Antibody variants against an acyl-CoA thioesterase

The target is an acyl-CoA thioesterase from Chloroflexota, or possibly one domain of it. Its modelled binding site consists mostly of strands and neighboring loops.

Target sequence: MSKYRFYHPIEVRYGDLDPQGHVNNARYLTYMEQARVGYLRRVGLWDGRSFLDIGIIIAEARVTFKRPIHLGQPVRVGVRIPKLGNKSFRMTYRIEDAETGDLLAEGETVQVCYDYHTGQTTPIPEAWRVKIAAFEGIPPREG

Starting antibody Fv: VH: QVQLVQSGAEVKKPGASVKVSCKAFGYTFLYRNTHWVRQAPGQGLEWVGWIRIYDGRTNYAQKFQGRVTMTRDTSISTAYMELSRLRSDDTAVYYCARLGPSNIYAFIWGQGTMVTVSS VL: DIQMTQSPSSVSASVGDRVTIACRASESVVLQLNWYQQRPGKAPQLLIYAADQLESGVPSRFSGSGSGTDFTLTINSLQPEDFATYYCQQFLIPEWTFGGGTKLEIK

This is the structural model for those sequences.
């Protein structure tokens, strides 16, 4: 059973395909990015008005490919935050076929909280800790 | 405008087969799956299965395994559901449906096809 | 597969009333729960997706809540067009299953 509370739909486009007719490996990162932004909006961490207020930068990304993705496939990306660090937190991703349940890929990213107005990293804001902890059902701090 | 138009009502005897058609309009048929859902008179909705139009792969609910066959004809943008060895409790309205392009939670439904099985 | 149980099976209510309909899943569907409205002679129409998200064009008197196994559809201040049958549906795993329906009738 999936532990993911949040899924973001992805439309697979003709332009996403490689010459073999499968979604290009780099596009998986784009799908994860779309889903990550959707997560921030759903949890109330970003209101969609200014990119300078998005509050994170990506330090690492990892994708494990399981099955190819084809044109017309109804893809959804689950996103969750299993725990929170001081300035950073890991997101995990399930890239799934929404109709068959097939696992297509797994992903992870490390987000570092960042103030784009000052250009400096920051601790995870208290408001973020409260909202993420409530949404995910996890402690706001390890401990 | 996305639309699914189904074949007309059918009356069948027990033991026969029925084949319902579902013609798609307003979208690229090849790139969307077609689901089938039925509803017996006065009863709830029951998912029958889906067909992936792109390659013909199917997934059927356990209850219908062995009696249902879903096919498609991409040249006329039409999906089919055939149910064999009909019983009186197969009497239902049969709907075809697809998921919406921007909201994968929402079905867009055909008008339904009444199939009556009686002796 | 995941069994979906709705209660009550029918409700009699008057225009202006508030109605609450329950849906229980046999195992957790997390937030992947939809609500549909079906008027007589019509195909079902989506009202609520992902437990509490209102579909575009659906009046704000409709709301959804719950997570895991227990979910609720609430209709505030019933209107004449709300007398219909309501279904929940899980969308977590294949063999998508529907609740048995709740028929909302005019008193």

The site includes the target's acidic E99 and D102, basic R5, R42 and R76, and uncharged Y7, P9 and T100. Numbering runs sequentially along each chain, without an antibody numbering scheme. All structures and binding changes come from a model's prediction of each variant's interface, not from measurement. Each variant is made from and compared with the parent, the best design so far.

Variant 1. Problem: Heavy-chain I104 in CDR-H3 rests against target P9 and R76, and light-chain Q32 in CDR-L1 against target Y7. How does heavy-chain I104F/light-chain Q32D fare?

Solution: The pair is computed to be unfavorable and is dropped. Neither new residue can be placed reliably, so contacts offer no explanation, and neither edit can be blamed alone.

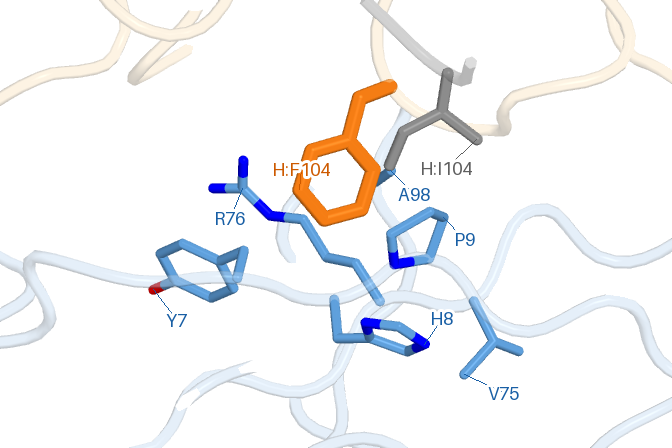
Heavy-chain I104F is shown near target P9 and R76, with the old side chain gray, the new one orange and target residues blue. These views use one predicted model apiece and draw its polar contacts as dashes; the text counts only contacts that most of the models share.

Variant 2. Problem: Heavy-chain N33 in CDR-H1 lies against target E99 and hydrogen-bonds to it. What does N33V do?

Solution: It is predicted to improve binding and becomes the parent. Valine still contacts E99, now hydrogen-bonding through its own backbone. Nearby, heavy-chain F29 reaches target G72, and heavy-chain Y31 moves from target L71 to H70 and Q73, while light-chain W96 loses E99. The branched side chain may settle the loop into a better fit.

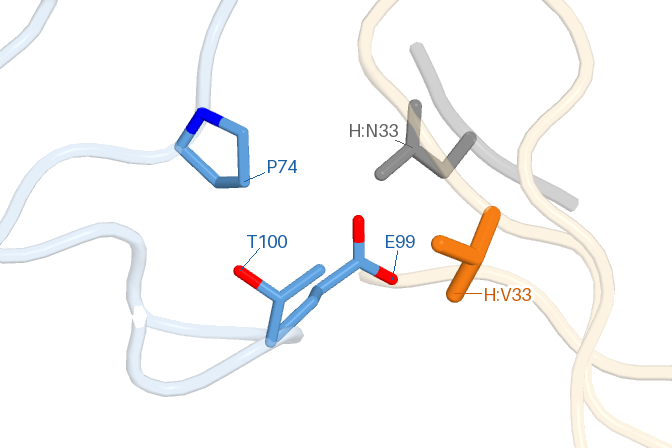
Heavy-chain N33V is shown with target P74, E99 and T100.

Variant 3. Problem: Heavy-chain W50 in CDR-H2 presses against target T100. What follows from W50S?

Solution: The variant comes out far behind in the prediction. Serine makes no lasting target contact, although light-chain L92 picks up target M1. A small polar side chain probably cannot replace tryptophan's broad packing surface.

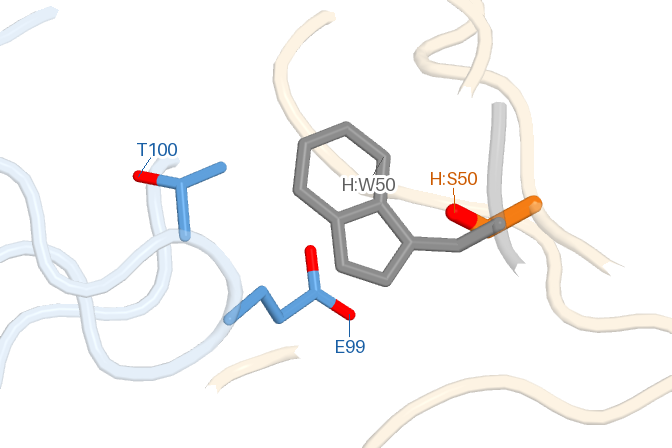
Heavy-chain W50S appears beside target E99 and T100.

Variant 4. Problem: Heavy-chain R57 in CDR-H2 forms a salt bridge with target D102 but sits near the like-charged target R67. How does R57Y compare?

Solution: It is predicted to impair binding. Tyrosine finds no stable contact, and heavy-chain R32 trades a hydrogen bond to the target G72 backbone for a salt bridge with target E99. Losing the D102 pairing likely outweighs any relief from repulsion.

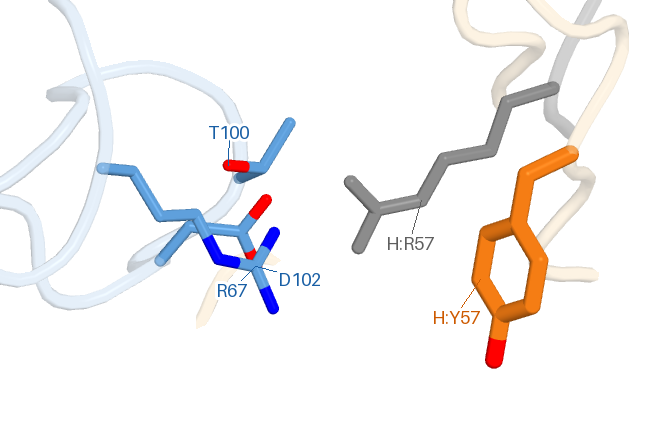
Heavy-chain R57Y is drawn with target R67, T100 and D102.

Variant 5. Problem: The parent retains heavy-chain W50 against target T100. What is expected of W50L?

Solution: The edit is predicted to be severely damaging. Its pose is too uncertain to read contacts from, but the result suggests that hydrophobicity alone cannot stand in for the large, flat ring.

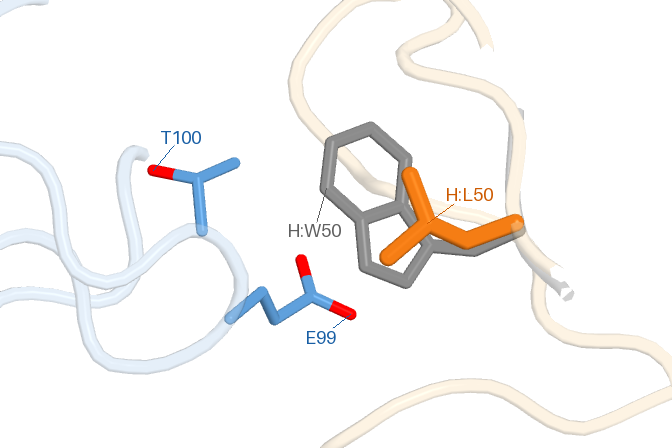
Heavy-chain W50L is laid onto the parent's pose, beside target E99 and T100.

Variant 6. Problem: Heavy-chain R57 still pairs with target D102, close to target R67. What happens with R57I?

Solution: This is computed to be strongly unfavorable. Isoleucine, like tyrosine, has no charge and keeps no hold on the target, again pointing to the salt bridge. The contacts do not establish why this loss is larger.

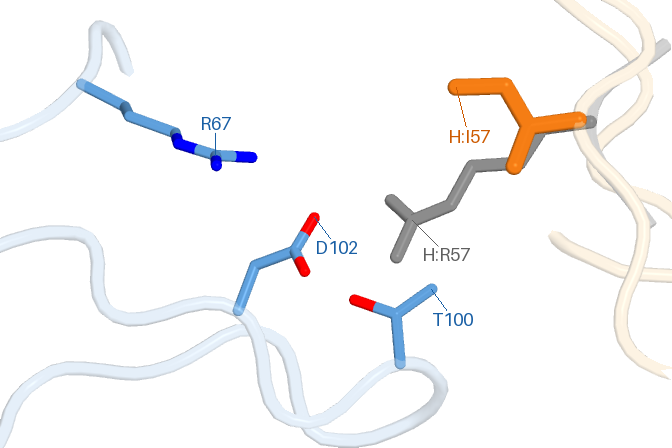
Heavy-chain R57I appears with target R67, T100 and D102.

Variant 7. Problem: Light-chain V30 in CDR-L1 leans on target R5. What does V30S change?

Solution: It is predicted to be tolerated, about level with the parent, and is not kept. Serine retains the contact and hydrogen-bonds to the R5 backbone, perhaps compensating for its smaller nonpolar surface.

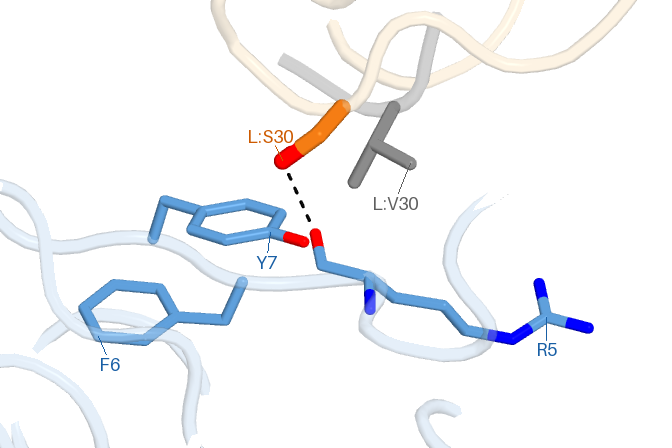
Light-chain V30S is shown near target R5, F6 and Y7, with the parent laid onto the variant's pose.

Variant 8. Problem: Heavy-chain V33 contacts target E99 and hydrogen-bonds to it through its own backbone, while light-chain L92 in CDR-L3 grazes target M1 and R76. How does heavy-chain V33A/light-chain L92N fare?

Solution: The prediction puts it far behind, with no dependable pose. Both edits remove nonpolar surface, which may matter, but their effects cannot be separated.

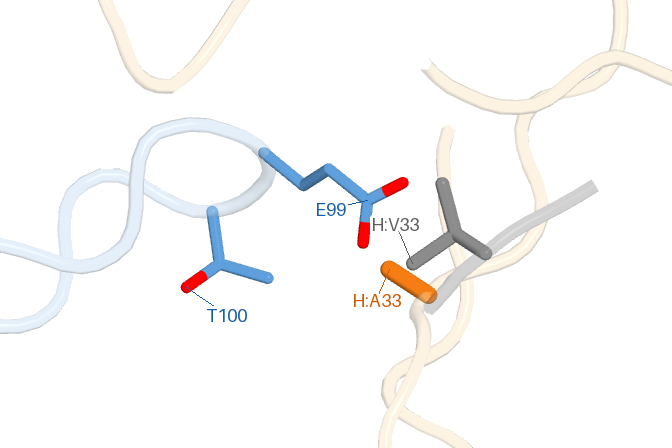
Heavy-chain V33A is drawn beside target E99 and T100.

Variant 9. Problem: Heavy-chain F107 in CDR-H3 has no consistent contact with the target. What comes of F107Y?

Solution: The edit is predicted to be advantageous and is carried forward. Tyrosine hydrogen-bonds to target E99, and heavy-chain I104 gains contact with target P74. The added hydroxyl probably gives the carboxylate a partner while preserving the ring's fit.

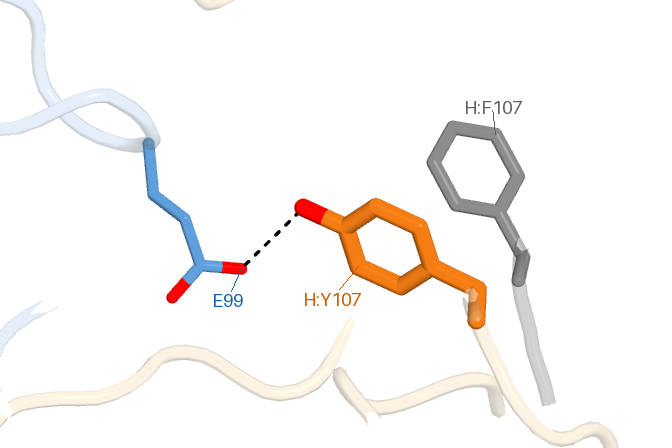
Heavy-chain F107Y is shown with target E99.

Variant 10. Problem: Heavy-chain L99 in CDR-H3 sits against target P74 and E99. What is the effect of L99R?

Solution: It is predicted to impair binding greatly. Arginine keeps both contacts and forms a salt bridge with E99, but heavy-chain Y107 loses its hydrogen bond to E99 and heavy-chain I104 loses P74. Fitting a long, charged side chain here seems to cost more than the bridge returns.

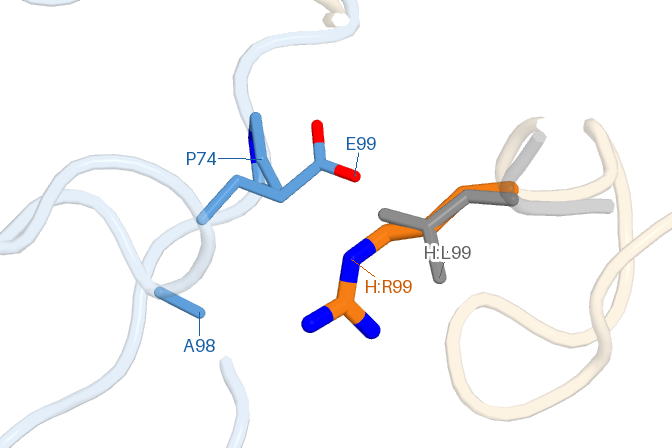
Heavy-chain L99R appears among target P74, A98 and E99.

Variant 11. Problem: Heavy-chain W50 continues to cover target T100. How does W50V compare?

Solution: It is computed to be highly unfavorable, and its placement is uncertain. Valine, like serine and leucine, presumably lacks the size and shape to fill tryptophan's space.

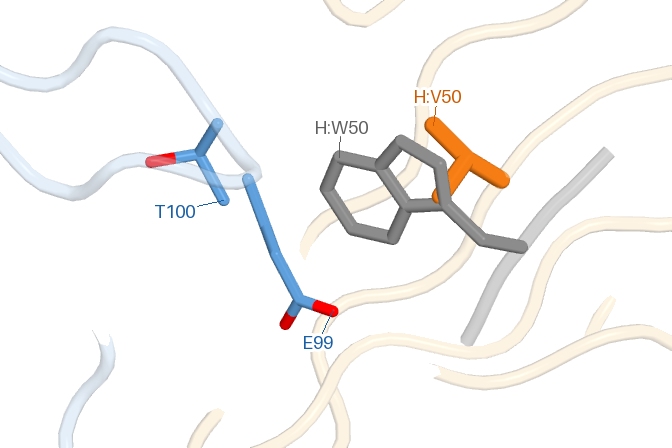
Heavy-chain W50V is drawn near target E99 and T100.

Variant 12. Problem: Heavy-chain Y105 in CDR-H3 rests on target P9. What does Y105L do?

Solution: The variant comes out roughly even in the prediction, so the parent stays. Leucine only brushes P9, suggesting that close aromatic packing here contributes little.

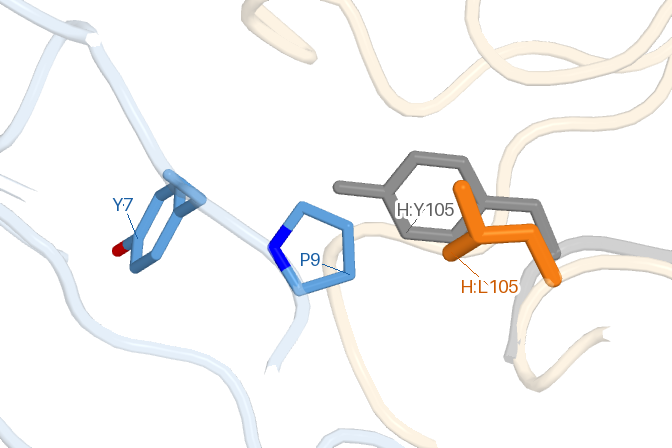
Heavy-chain Y105L is shown beside target Y7 and P9.

Variant 13. Problem: Heavy-chain I104 now touches target P9 and P74. What follows from I104L?

Solution: Predicted binding is essentially unchanged, and isoleucine is retained. Leucine keeps P9 and exchanges P74 for target I10, so this patch apparently accepts either aliphatic shape.

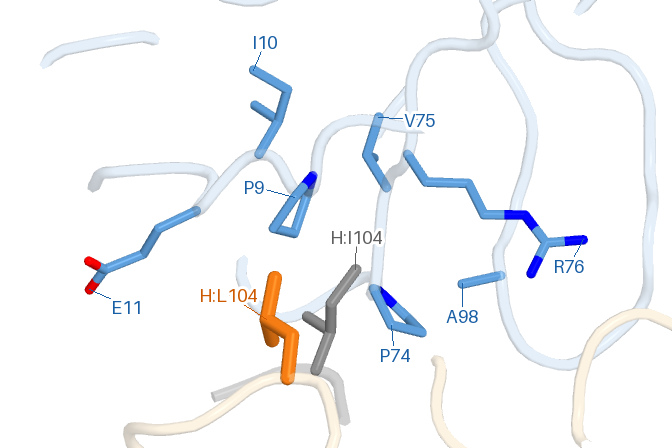
Heavy-chain I104L appears with target P9, I10 and P74.

Variant 14. Problem: In CDR-L1, light-chain L31 lies against target R42, and light-chain Q32 skims target Y7 and R76. How does L31M/Q32E fare?

Solution: The pair comes out ahead in the prediction and becomes the parent. Methionine only grazes R42, and glutamate remains in faint contact with Y7 and R76. These contacts do not explain the gain. Attraction to R76 is conceivable, but no salt bridge appears, the pair containing light-chain Q32D falls behind, and neither edit is tested alone.

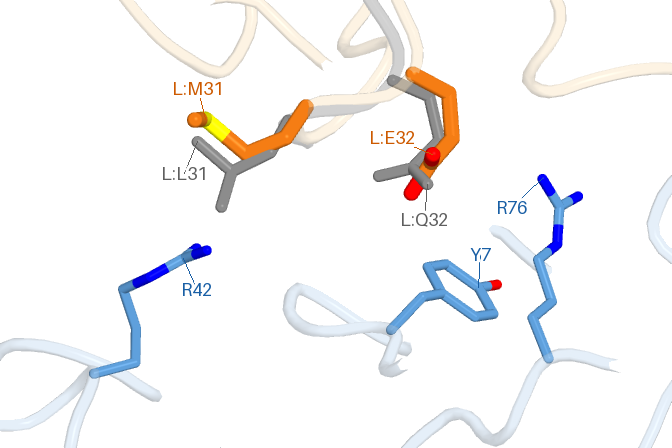
Light-chain L31M/Q32E is drawn with target Y7, R42 and R76.

Variant 15. Problem: Heavy-chain L99 contacts target P74 and E99, and heavy-chain Y107 hydrogen-bonds to E99. What happens with L99R/Y107F?

Solution: The combination is computed to be unfavorable and is not kept. Arginine packs against target P74, A98 and E99, forms a salt bridge with E99 and hydrogen-bonds to the A98 backbone, while phenylalanine makes no stable contact. Heavy-chain R32 gains P74, and heavy-chain H35 and S102 hydrogen-bond to target E99 and E11, respectively. Both L99R variants lack the tyrosine hydrogen bond, and the extra contacts may not repay that loss or the cost of stripping water from arginine.

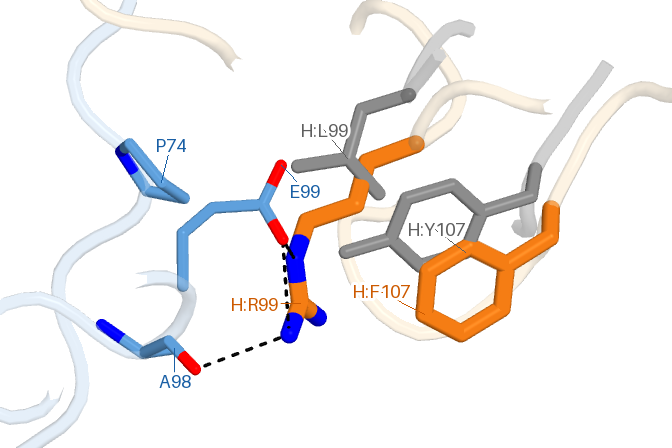
Heavy-chain L99R/Y107F is shown with target P74, A98 and E99.

The best design overall is variant 14, which carries heavy-chain N33V/F107Y and light-chain L31M/Q32E. It comes out far ahead of the start in the prediction, with a confidently modelled interface.

Final sequence: VH: QVQLVQSGAEVKKPGASVKVSCKAFGYTFLYRVTHWVRQAPGQGLEWVGWIRIYDGRTNYAQKFQGRVTMTRDTSISTAYMELSRLRSDDTAVYYCARLGPSNIYAYIWGQGTMVTVSS VL: DIQMTQSPSSVSASVGDRVTIACRASESVVMELNWYQQRPGKAPQLLIYAADQLESGVPSRFSGSGSGTDFTLTINSLQPEDFATYYCQQFLIPEWTFGGGTKLEIK

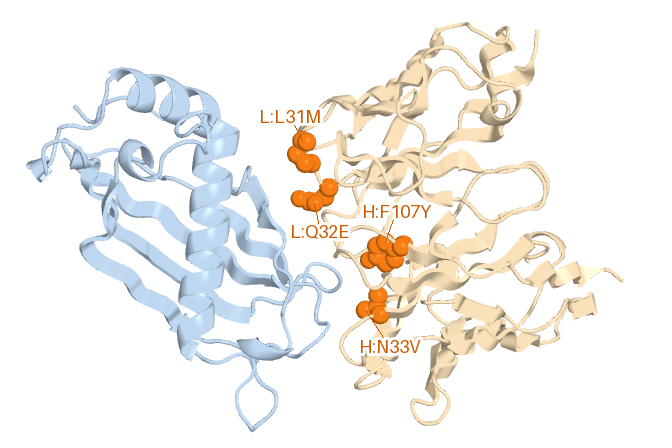
The whole final complex is shown with the target pale blue, the binder pale orange and side chains that differ from the start as orange spheres.

The predictions favor surrounding target E99 with uncharged heavy-chain residues: valine at 33, leucine at 99 and a hydrogen-bonding tyrosine at 107. Along the same target loop, they favor the large ring of heavy-chain W50 on T100 and the positive charge of heavy-chain R57 at D102, which heavy-chain R52 also pairs with. Light-chain M31 and E32 are favored together, for unclear reasons. There is latitude for leucine at heavy-chain 104 or 105 and serine at light-chain 30. The predictions argue against shrinking heavy-chain W50, neutralizing heavy-chain R57 or placing arginine at heavy-chain 99, even though it gains a salt bridge.